User: A tryptophan on one of the target's strands stands out in this binding site. The target is a halobacterial output domain-containing protein from Salinarchaeum, possibly just one domain of it, and the binder is a nanobody, numbered sequentially along its chain.

Target: MGDNGATPASVRVVRSLADAQGMDPSELTFRLGDVIDTDALDAMAAHDGNGWELSFEVEDHEVRVVPGEPIVVDGTEYH

Starting nanobody: QVQLQESGGGLVQAGGSLRLSCTASGRTISDLAIGWFRQAPGKDREFVAAIRWSVRLIDNAGSVKGRFTISRDNAKNTVYLQMNSLKPEDTAVYYCAARDRSLSFDPEEYDYWGQGTQVTVSS

Predicted starting complex, target first:
């Protein structure tokens, strides 16, 4: 039962971006909410079977979010 | 107030490509989230793709997977939907819509709508 379903997609995106840059999340200088509505992202990511893909750029990183899959930053999966 | 005008629809053979355009007037698209929705006969409108700034949201479910891309040209105040490898199931009226908030899947969240452009894909 490793997945409690509590970690929002927006939090996972921030964590993945920090990991991609070798940083702690508190060291990031961007705000994800300036790029995308994080409440909408979290709600969309929580729905099963939507089959959507979100892609965006933040601080020269390309982020891809697909429901039920790990966050991808610059082609690398982050858990 | 913003007015949206779609163009580029038409009849195309399966496997072909079309580029739809959505040209805005009244406001610049740099301030707006622009989405594409489609409605096939007898079905509800469904989300296809949306863009705001560099953020792209694409319905990648089954039939569309990997075949559509969305882009914009601020100088022409226009958003494009590039549709490749078209299939008969892509036949629908395609609408562009706009809102001045973040991207949304939900057509009811969009305040401004174009008149629609017909895309027909023959087998």
């Amino acid at each position: 039962m490793g997945d409690n379903g509590a970690t929002p997609a927006s939090v996972r995106v921030v964590r993945s971006l920090a990991d991609a840059q070798g940083m702690d999340p508190s060291e990031l200088t961007f705000r994800l909410g300036d790029v995308i509505d994080t409440d909408a992202l979290d709600a969309m990511a929580a729905h099963d079977g939507n089959g959507w893909e979100l892609s965006f750029e933040v601080e020269d990183h390309e982020v891809r979010v697909v429901p039920g899959e790990p966050i991808v930053v610059d082609g690398t999966e982050y858990h | 107030q913003v007015q949206l005008q779609e163009s580029g629809g038409g009849l195309v053979q399966a496997g072909g490509s079309l580029r739809l355009s959505c040209t805005a007037s009244g406001r610049t698209i740099s301030d707006l989230a622009i989405g594409w929705f489609r409605q096939a006969p007898g079905k509800d409108r469904e989300f296809v793709a949306a863009i705001r700034w560099s953020v792209r949201l694409i319905d990648n479910a089954g039939s569309v997977k990997g075949r559509f891309t969305i882009s914009r040209d601020n100088a022409k105040n226009t958003v494009y939907l590039q549709m490749n490898s078209l299939k008969p199931e892509d036949t629908a009226v395609y609408y562009c819509a706009a809102r001045d908030r973040s991207l949304s899947f939900d057509p009811e969240e969009y305040d401004y709508w174009g008149q629609g452009t017909q895309v027909t894909v023959s087998s």

How do they fit together?

Model: The structures here are computed, and so is every verdict on whether a mutation helps, hurts or leaves binding alone; nothing is measured. The nanobody's CDR2 loop and the framework after it form backbone hydrogen bonds with the target's G51, E53 and S55, much as neighboring strands do in a sheet. Binder L57 and F105 lie against that tryptophan, target W52, and the helical M44. Binder W53 and V55 reach target V35.

User: The first trial is L to G at position 57. What happens?

Model: It is predicted to destabilize the complex, so the starting design stays. The CDR2 leucine rests against target M44, W52 and L54, whereas the glycine variant has no reliable modelled placement. Glycine removes the side chain and loosens the backbone, and either could matter.

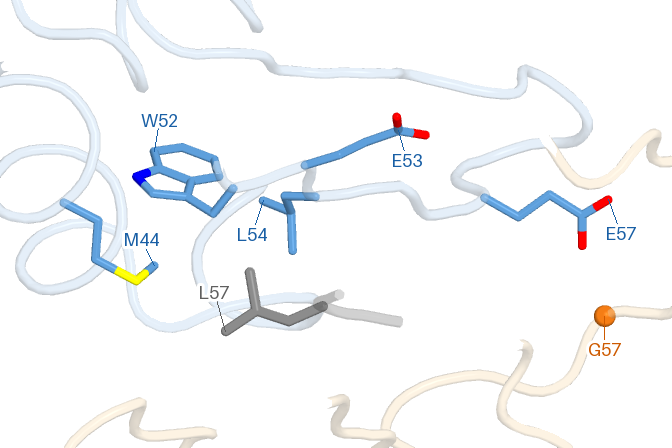
L to G at position 57, laid onto the earlier pose near target M44, W52 and L54, with the old side chain gray, the new residue orange and target residues blue. The close-ups each come from a single predicted structure, whose polar contacts are dashed; the description keeps to bonds found in a majority of the models.

User: What about V to L at position 55?

Model: Predicted binding is stronger, and the mutation is carried forward. In CDR2, valine touches target V35, I36 and F56; leucine keeps F56 and reaches A40, L41 and L54 instead. Its extra length probably fills the hydrophobic space between helix and strand better. Binder R52 and R56 also gain salt bridges to target D37 and E62, respectively, while binder W53 shifts from target V35 to D37.

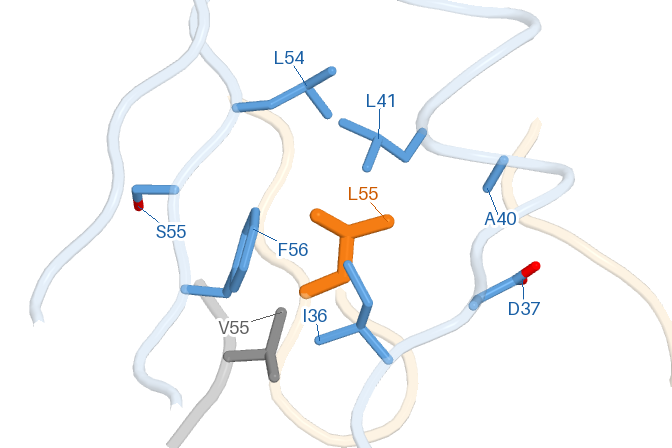
V to L at position 55, with target A40, L41, L54 and F56.

User: And L to Y at position 57?

Model: This is inferior by the score to the best design so far. Tyrosine meets the same target residues as leucine, M44, W52 and L54, but binder F105 loses contact with target W52. The larger ring may crowd its neighbor.

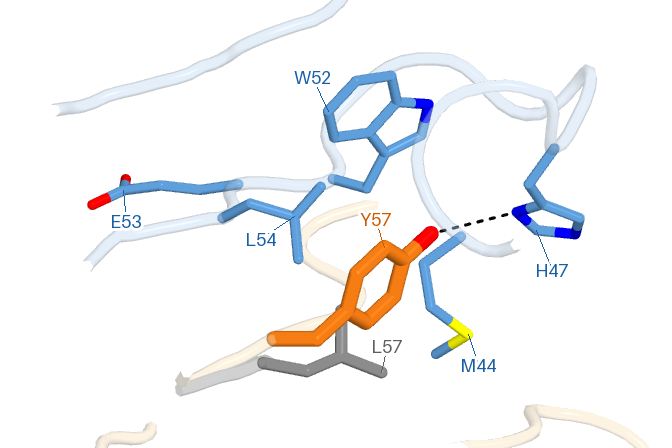
L to Y at position 57, beside target M44, W52 and L54.

User: How does R to I at position 56 fare?

Model: Predicted binding is weaker. Isoleucine retains this CDR2 position's backbone bond to target S55, but loses arginine's additional hydrogen bond to that serine and its salt bridges to target E57 and E62. A hydrophobic side chain seems poorly suited to this acidic surface.

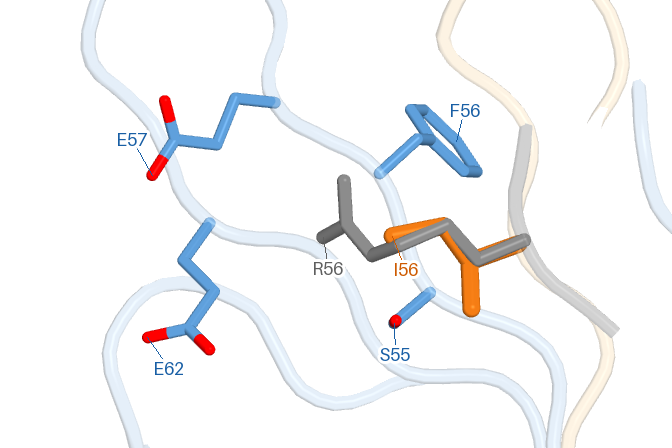
R to I at position 56, with target S55, E57 and E62.

User: What does L to K at position 103 do?

Model: It is far inferior by the score. This CDR3 leucine only grazes target A40 and M44, yet with lysine the prediction settles on no dependable arrangement. A charge may be unwelcome beside those nonpolar residues, though such light contacts hardly explain so large an effect.

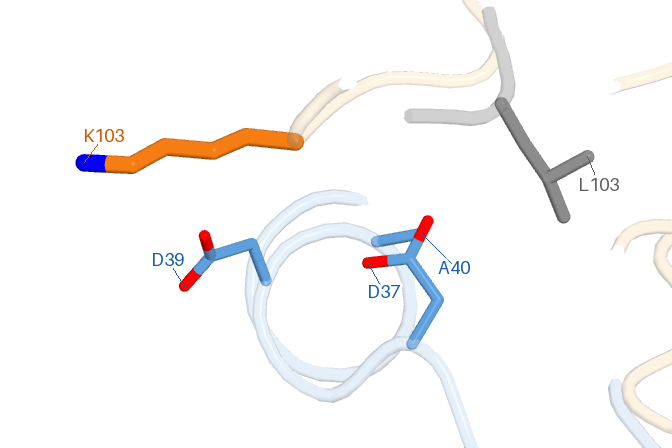
L to K at position 103, laid onto the earlier pose near target D37, D39 and A40.

User: Next is R to N at position 52.

Model: That is predicted to stabilize the complex, and it joins the best design so far. The CDR2 arginine forms a salt bridge with target D37, which asparagine only brushes, and binder S102 loses its hydrogen bond to D37 too. In exchange, binder S54 settles against target I36 and hydrogen-bonds to the D37 backbone, and binder W53 regains target V35. A smaller residue may let the loop sit closer, outweighing the lost charge pair.

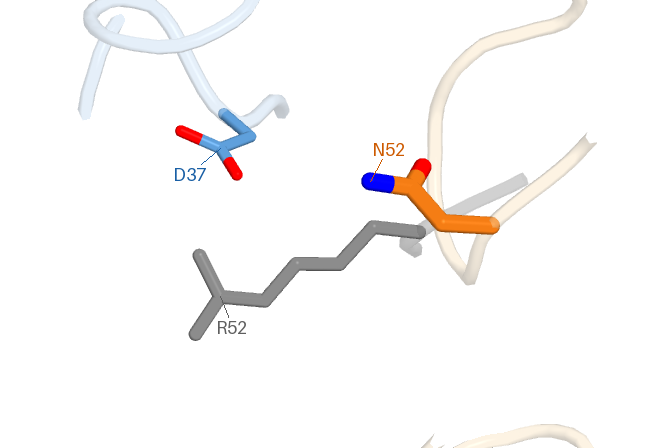
R to N at position 52, beside target D37.

User: What about I to T at position 58 together with L to F at position 103?

Model: The pair is superior by the score, and both are kept. Threonine, in CDR2, preserves isoleucine's backbone bond to target E53. Phenylalanine presses against target M44, which leucine only skims, and aromatic rings often pair well with methionine. Binder N52 now hydrogen-bonds to target D37, and binder L55 adds target I36 and D37. Neither mutation is tested alone, so the credit cannot be assigned.

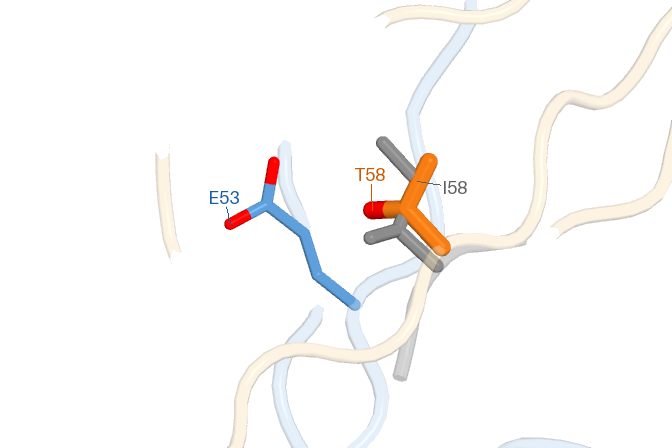
I to T at position 58, beside target E53.

User: And N to L at position 52?

Model: Leucine makes predicted binding weaker. It touches target D37 but cannot supply asparagine's hydrogen bond. Binder S54 also gives up target I36 and the D37 backbone, bonding to the V35 backbone instead. Taken with the arginine result, this suggests that a compact polar residue best positions the loop.

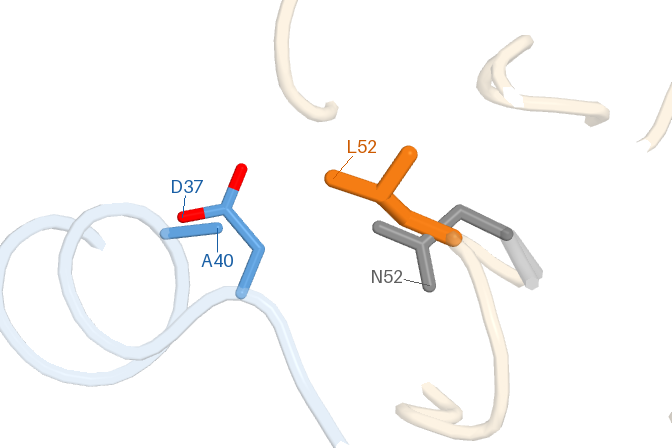
N to L at position 52, with target D37 and A40.

User: What follows from S to G at position 54?

Model: It is predicted to destabilize the complex greatly. The CDR2 serine nestles against target I36 and hydrogen-bonds to the D37 backbone; glycine has only faint contact with target I36, S55 and F56. Binder L55 loses target D37 as well. Small as it is, serine probably anchors this turn, and glycine's flexibility may add to the cost.

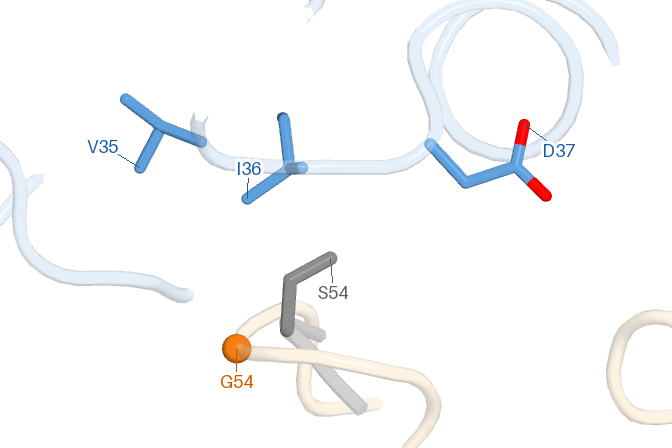
S to G at position 54, with target V35, I36 and D37.

User: How about S to L at position 102 with F to T at position 105?

Model: Together they are inferior by the score. In CDR3, leucine makes firmer contact with target A40 than serine does. However, phenylalanine spans target M44, H47 and W52, while threonine just grazes W52, and binder L55 loses target D37. The lost packing is a plausible cause, but the leucine could also be responsible.

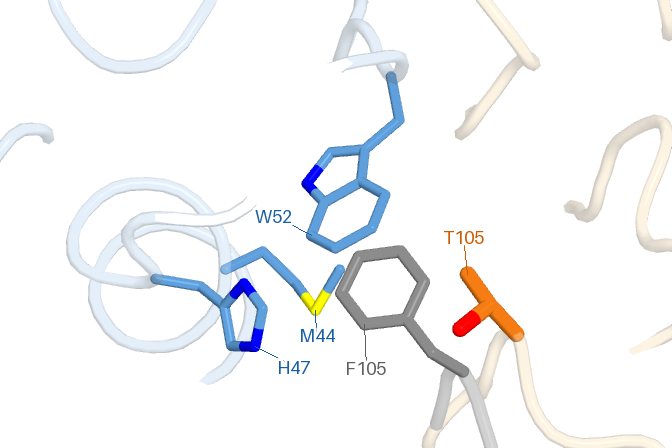
F to T at position 105, with target M44, H47 and W52.

User: The next trial combines N to R at position 52 and L to Y at position 55.

Model: Predicted binding is much weaker. Arginine restores the salt bridge to target D37, and tyrosine hydrogen-bonds to the same aspartate, but it lacks leucine's contacts with target A40 and L41. Binder S54 loses its hold on target I36 and D37, and binder F105 loses target M44. The added bulk may push the loop out of place. Arginine has already scored below asparagine here, so tyrosine cannot take all the blame.

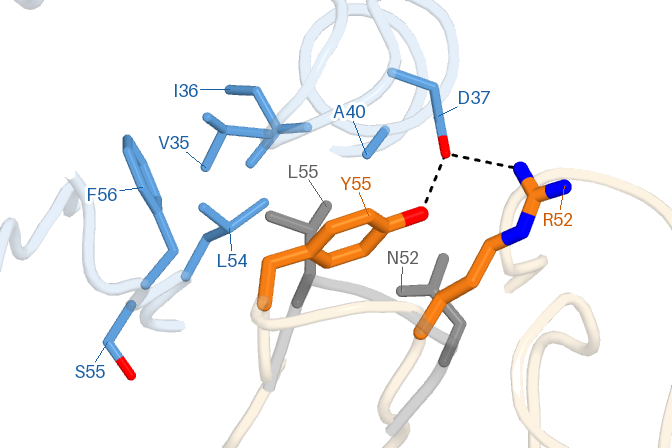
L to Y at position 55 and N to R at position 52, with target I36, D37, A40 and F56.

User: What of W to L at position 53 plus F to R at position 105?

Model: The combination is far inferior by the score. Beforehand, the CDR2 tryptophan covers target V35, I36 and D37, and the phenylalanine covers target M44, H47 and W52. The variant cannot be placed with confidence, so its contacts are unknown. Removing aromatic packing from both sides of the interface may be too much, but the effects cannot be separated.

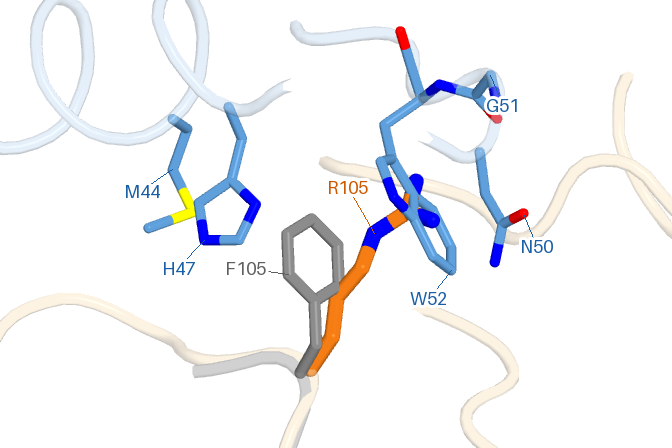
F to R at position 105, laid onto the earlier pose near target M44, H47 and W52.

User: And W to K at position 53 alone?

Model: Lysine is predicted to destabilize the complex severely. Of the tryptophan's partners on the target, it keeps only I36. Binder N52 and S54 also lose their hydrogen bonds to target D37. The broad ring seems to support its neighbors' positions in a way a flexible, charged chain cannot, even near an acidic residue.

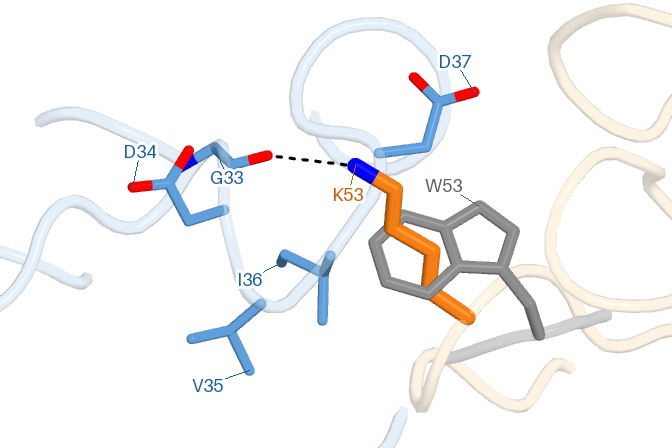
W to K at position 53, with target V35, I36 and D37.

User: What does R to Q at position 56 give?

Model: Weaker predicted binding. Glutamine keeps the hydrogen bonding to target S55, but loses arginine's packing against it and the salt bridge to target E62. As with isoleucine, removing the positive charge near an acidic patch is a likely cost.

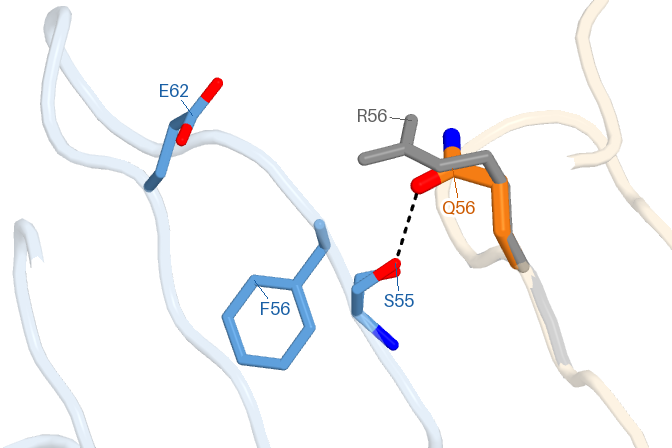
R to Q at position 56, with target S55 and E62.

User: What about R to K at position 56 with F to T at position 105?

Model: Predicted binding is essentially unchanged, and the pair is not adopted. Lysine keeps only the backbone bond to target S55, with no salt bridge to E62. Threonine touches target W52 but not M44 or H47. The contacts do not explain why these losses are tolerated, though lysine's charge may still help at a distance. This also cautions against blaming threonine for the earlier drop alongside binder L102.

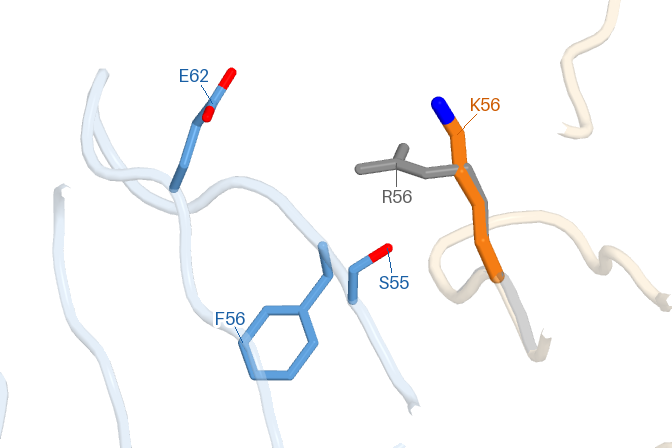
R to K at position 56, with target S55 and E62.

User: And R to T at position 99?

Model: It is about level by the score, so arginine stays. Neither residue at this CDR3 position makes persistent contact with the target, which fits the lack of effect.

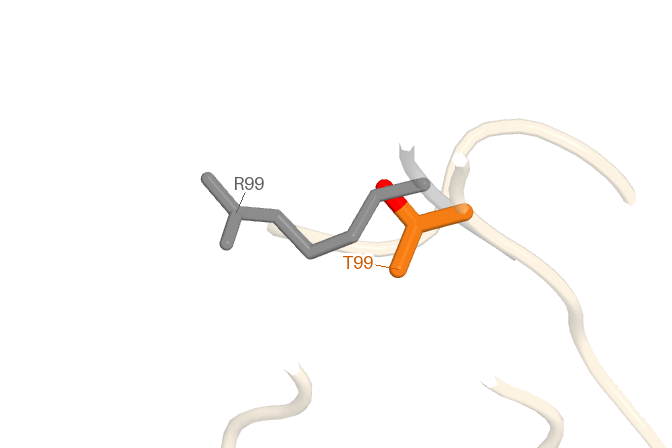
R to T at position 99, with no target residue close enough to be drawn.

User: How does L to I at position 55 compare?

Model: Isoleucine is inferior by the score. It keeps target D37, L41 and F56 and picks up L54, but loses I36 and A40. Like valine, it branches next to the backbone, so shape probably matters here as well as hydrophobicity.

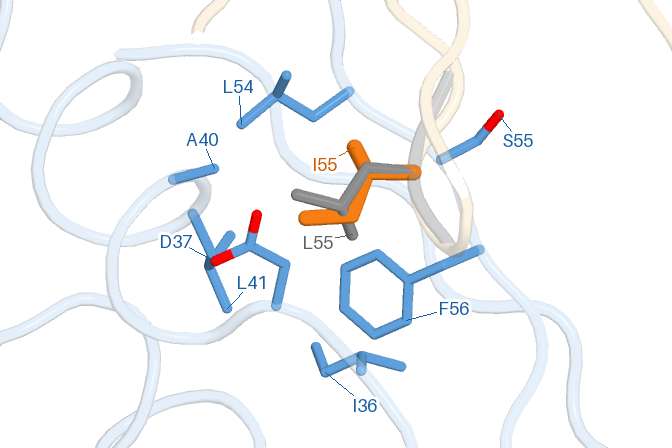
L to I at position 55, with target I36, A40, L41 and F56.

User: Which design is best overall?

Model: The one carrying R to N at position 52, V to L at position 55, I to T at position 58 and L to F at position 103. Its predicted binding is much stronger than the starting design's, and its interface is modelled with confidence.

Final nanobody: QVQLQESGGGLVQAGGSLRLSCTASGRTISDLAIGWFRQAPGKDREFVAAINWSLRLTDNAGSVKGRFTISRDNAKNTVYLQMNSLKPEDTAVYYCAARDRSFSFDPEEYDYWGQGTQVTVSS

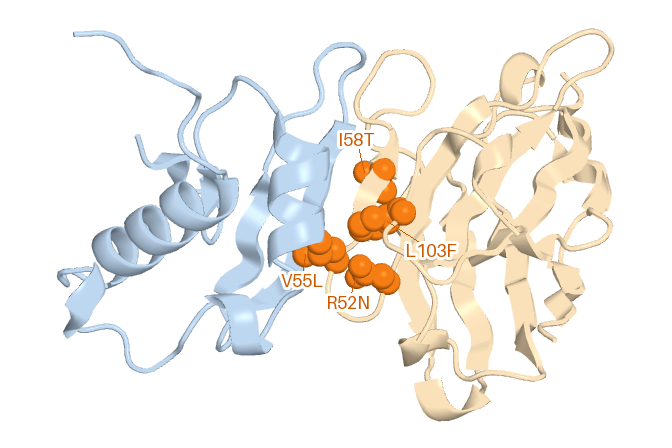
The whole final complex, with the target pale blue, the binder pale orange and the side chains that differ from the start as orange spheres.

User: So what does this target want from a binder?

Model: The predictions favor a CDR2 that runs along the target's strand, with backbone bonds from binder positions 56, 58, 60 and 61 to target S55, E53 and G51. Against target V35, I36 and D37, they favor a compact polar asparagine at binder position 52, a broad tryptophan at 53 and a hydrogen-bonding serine at 54. Leucine suits binder position 55, between the target's helix and F56, and also 57, against target W52 and L54. Binder position 56 appears to prefer a positive charge facing target E62. Phenylalanines at binder positions 103 and 105 cover target M44, although the first is only tested with a partner mutation and the second seems replaceable in one combination.

The predictions argue against glycine at binder positions 54 and 57, lysine at 53 and 103, tyrosine at 57, valine or isoleucine at 55, and neutral residues at 56. They also disfavor arginine at 52, where a salt bridge appears to be worth less than a closely fitting loop.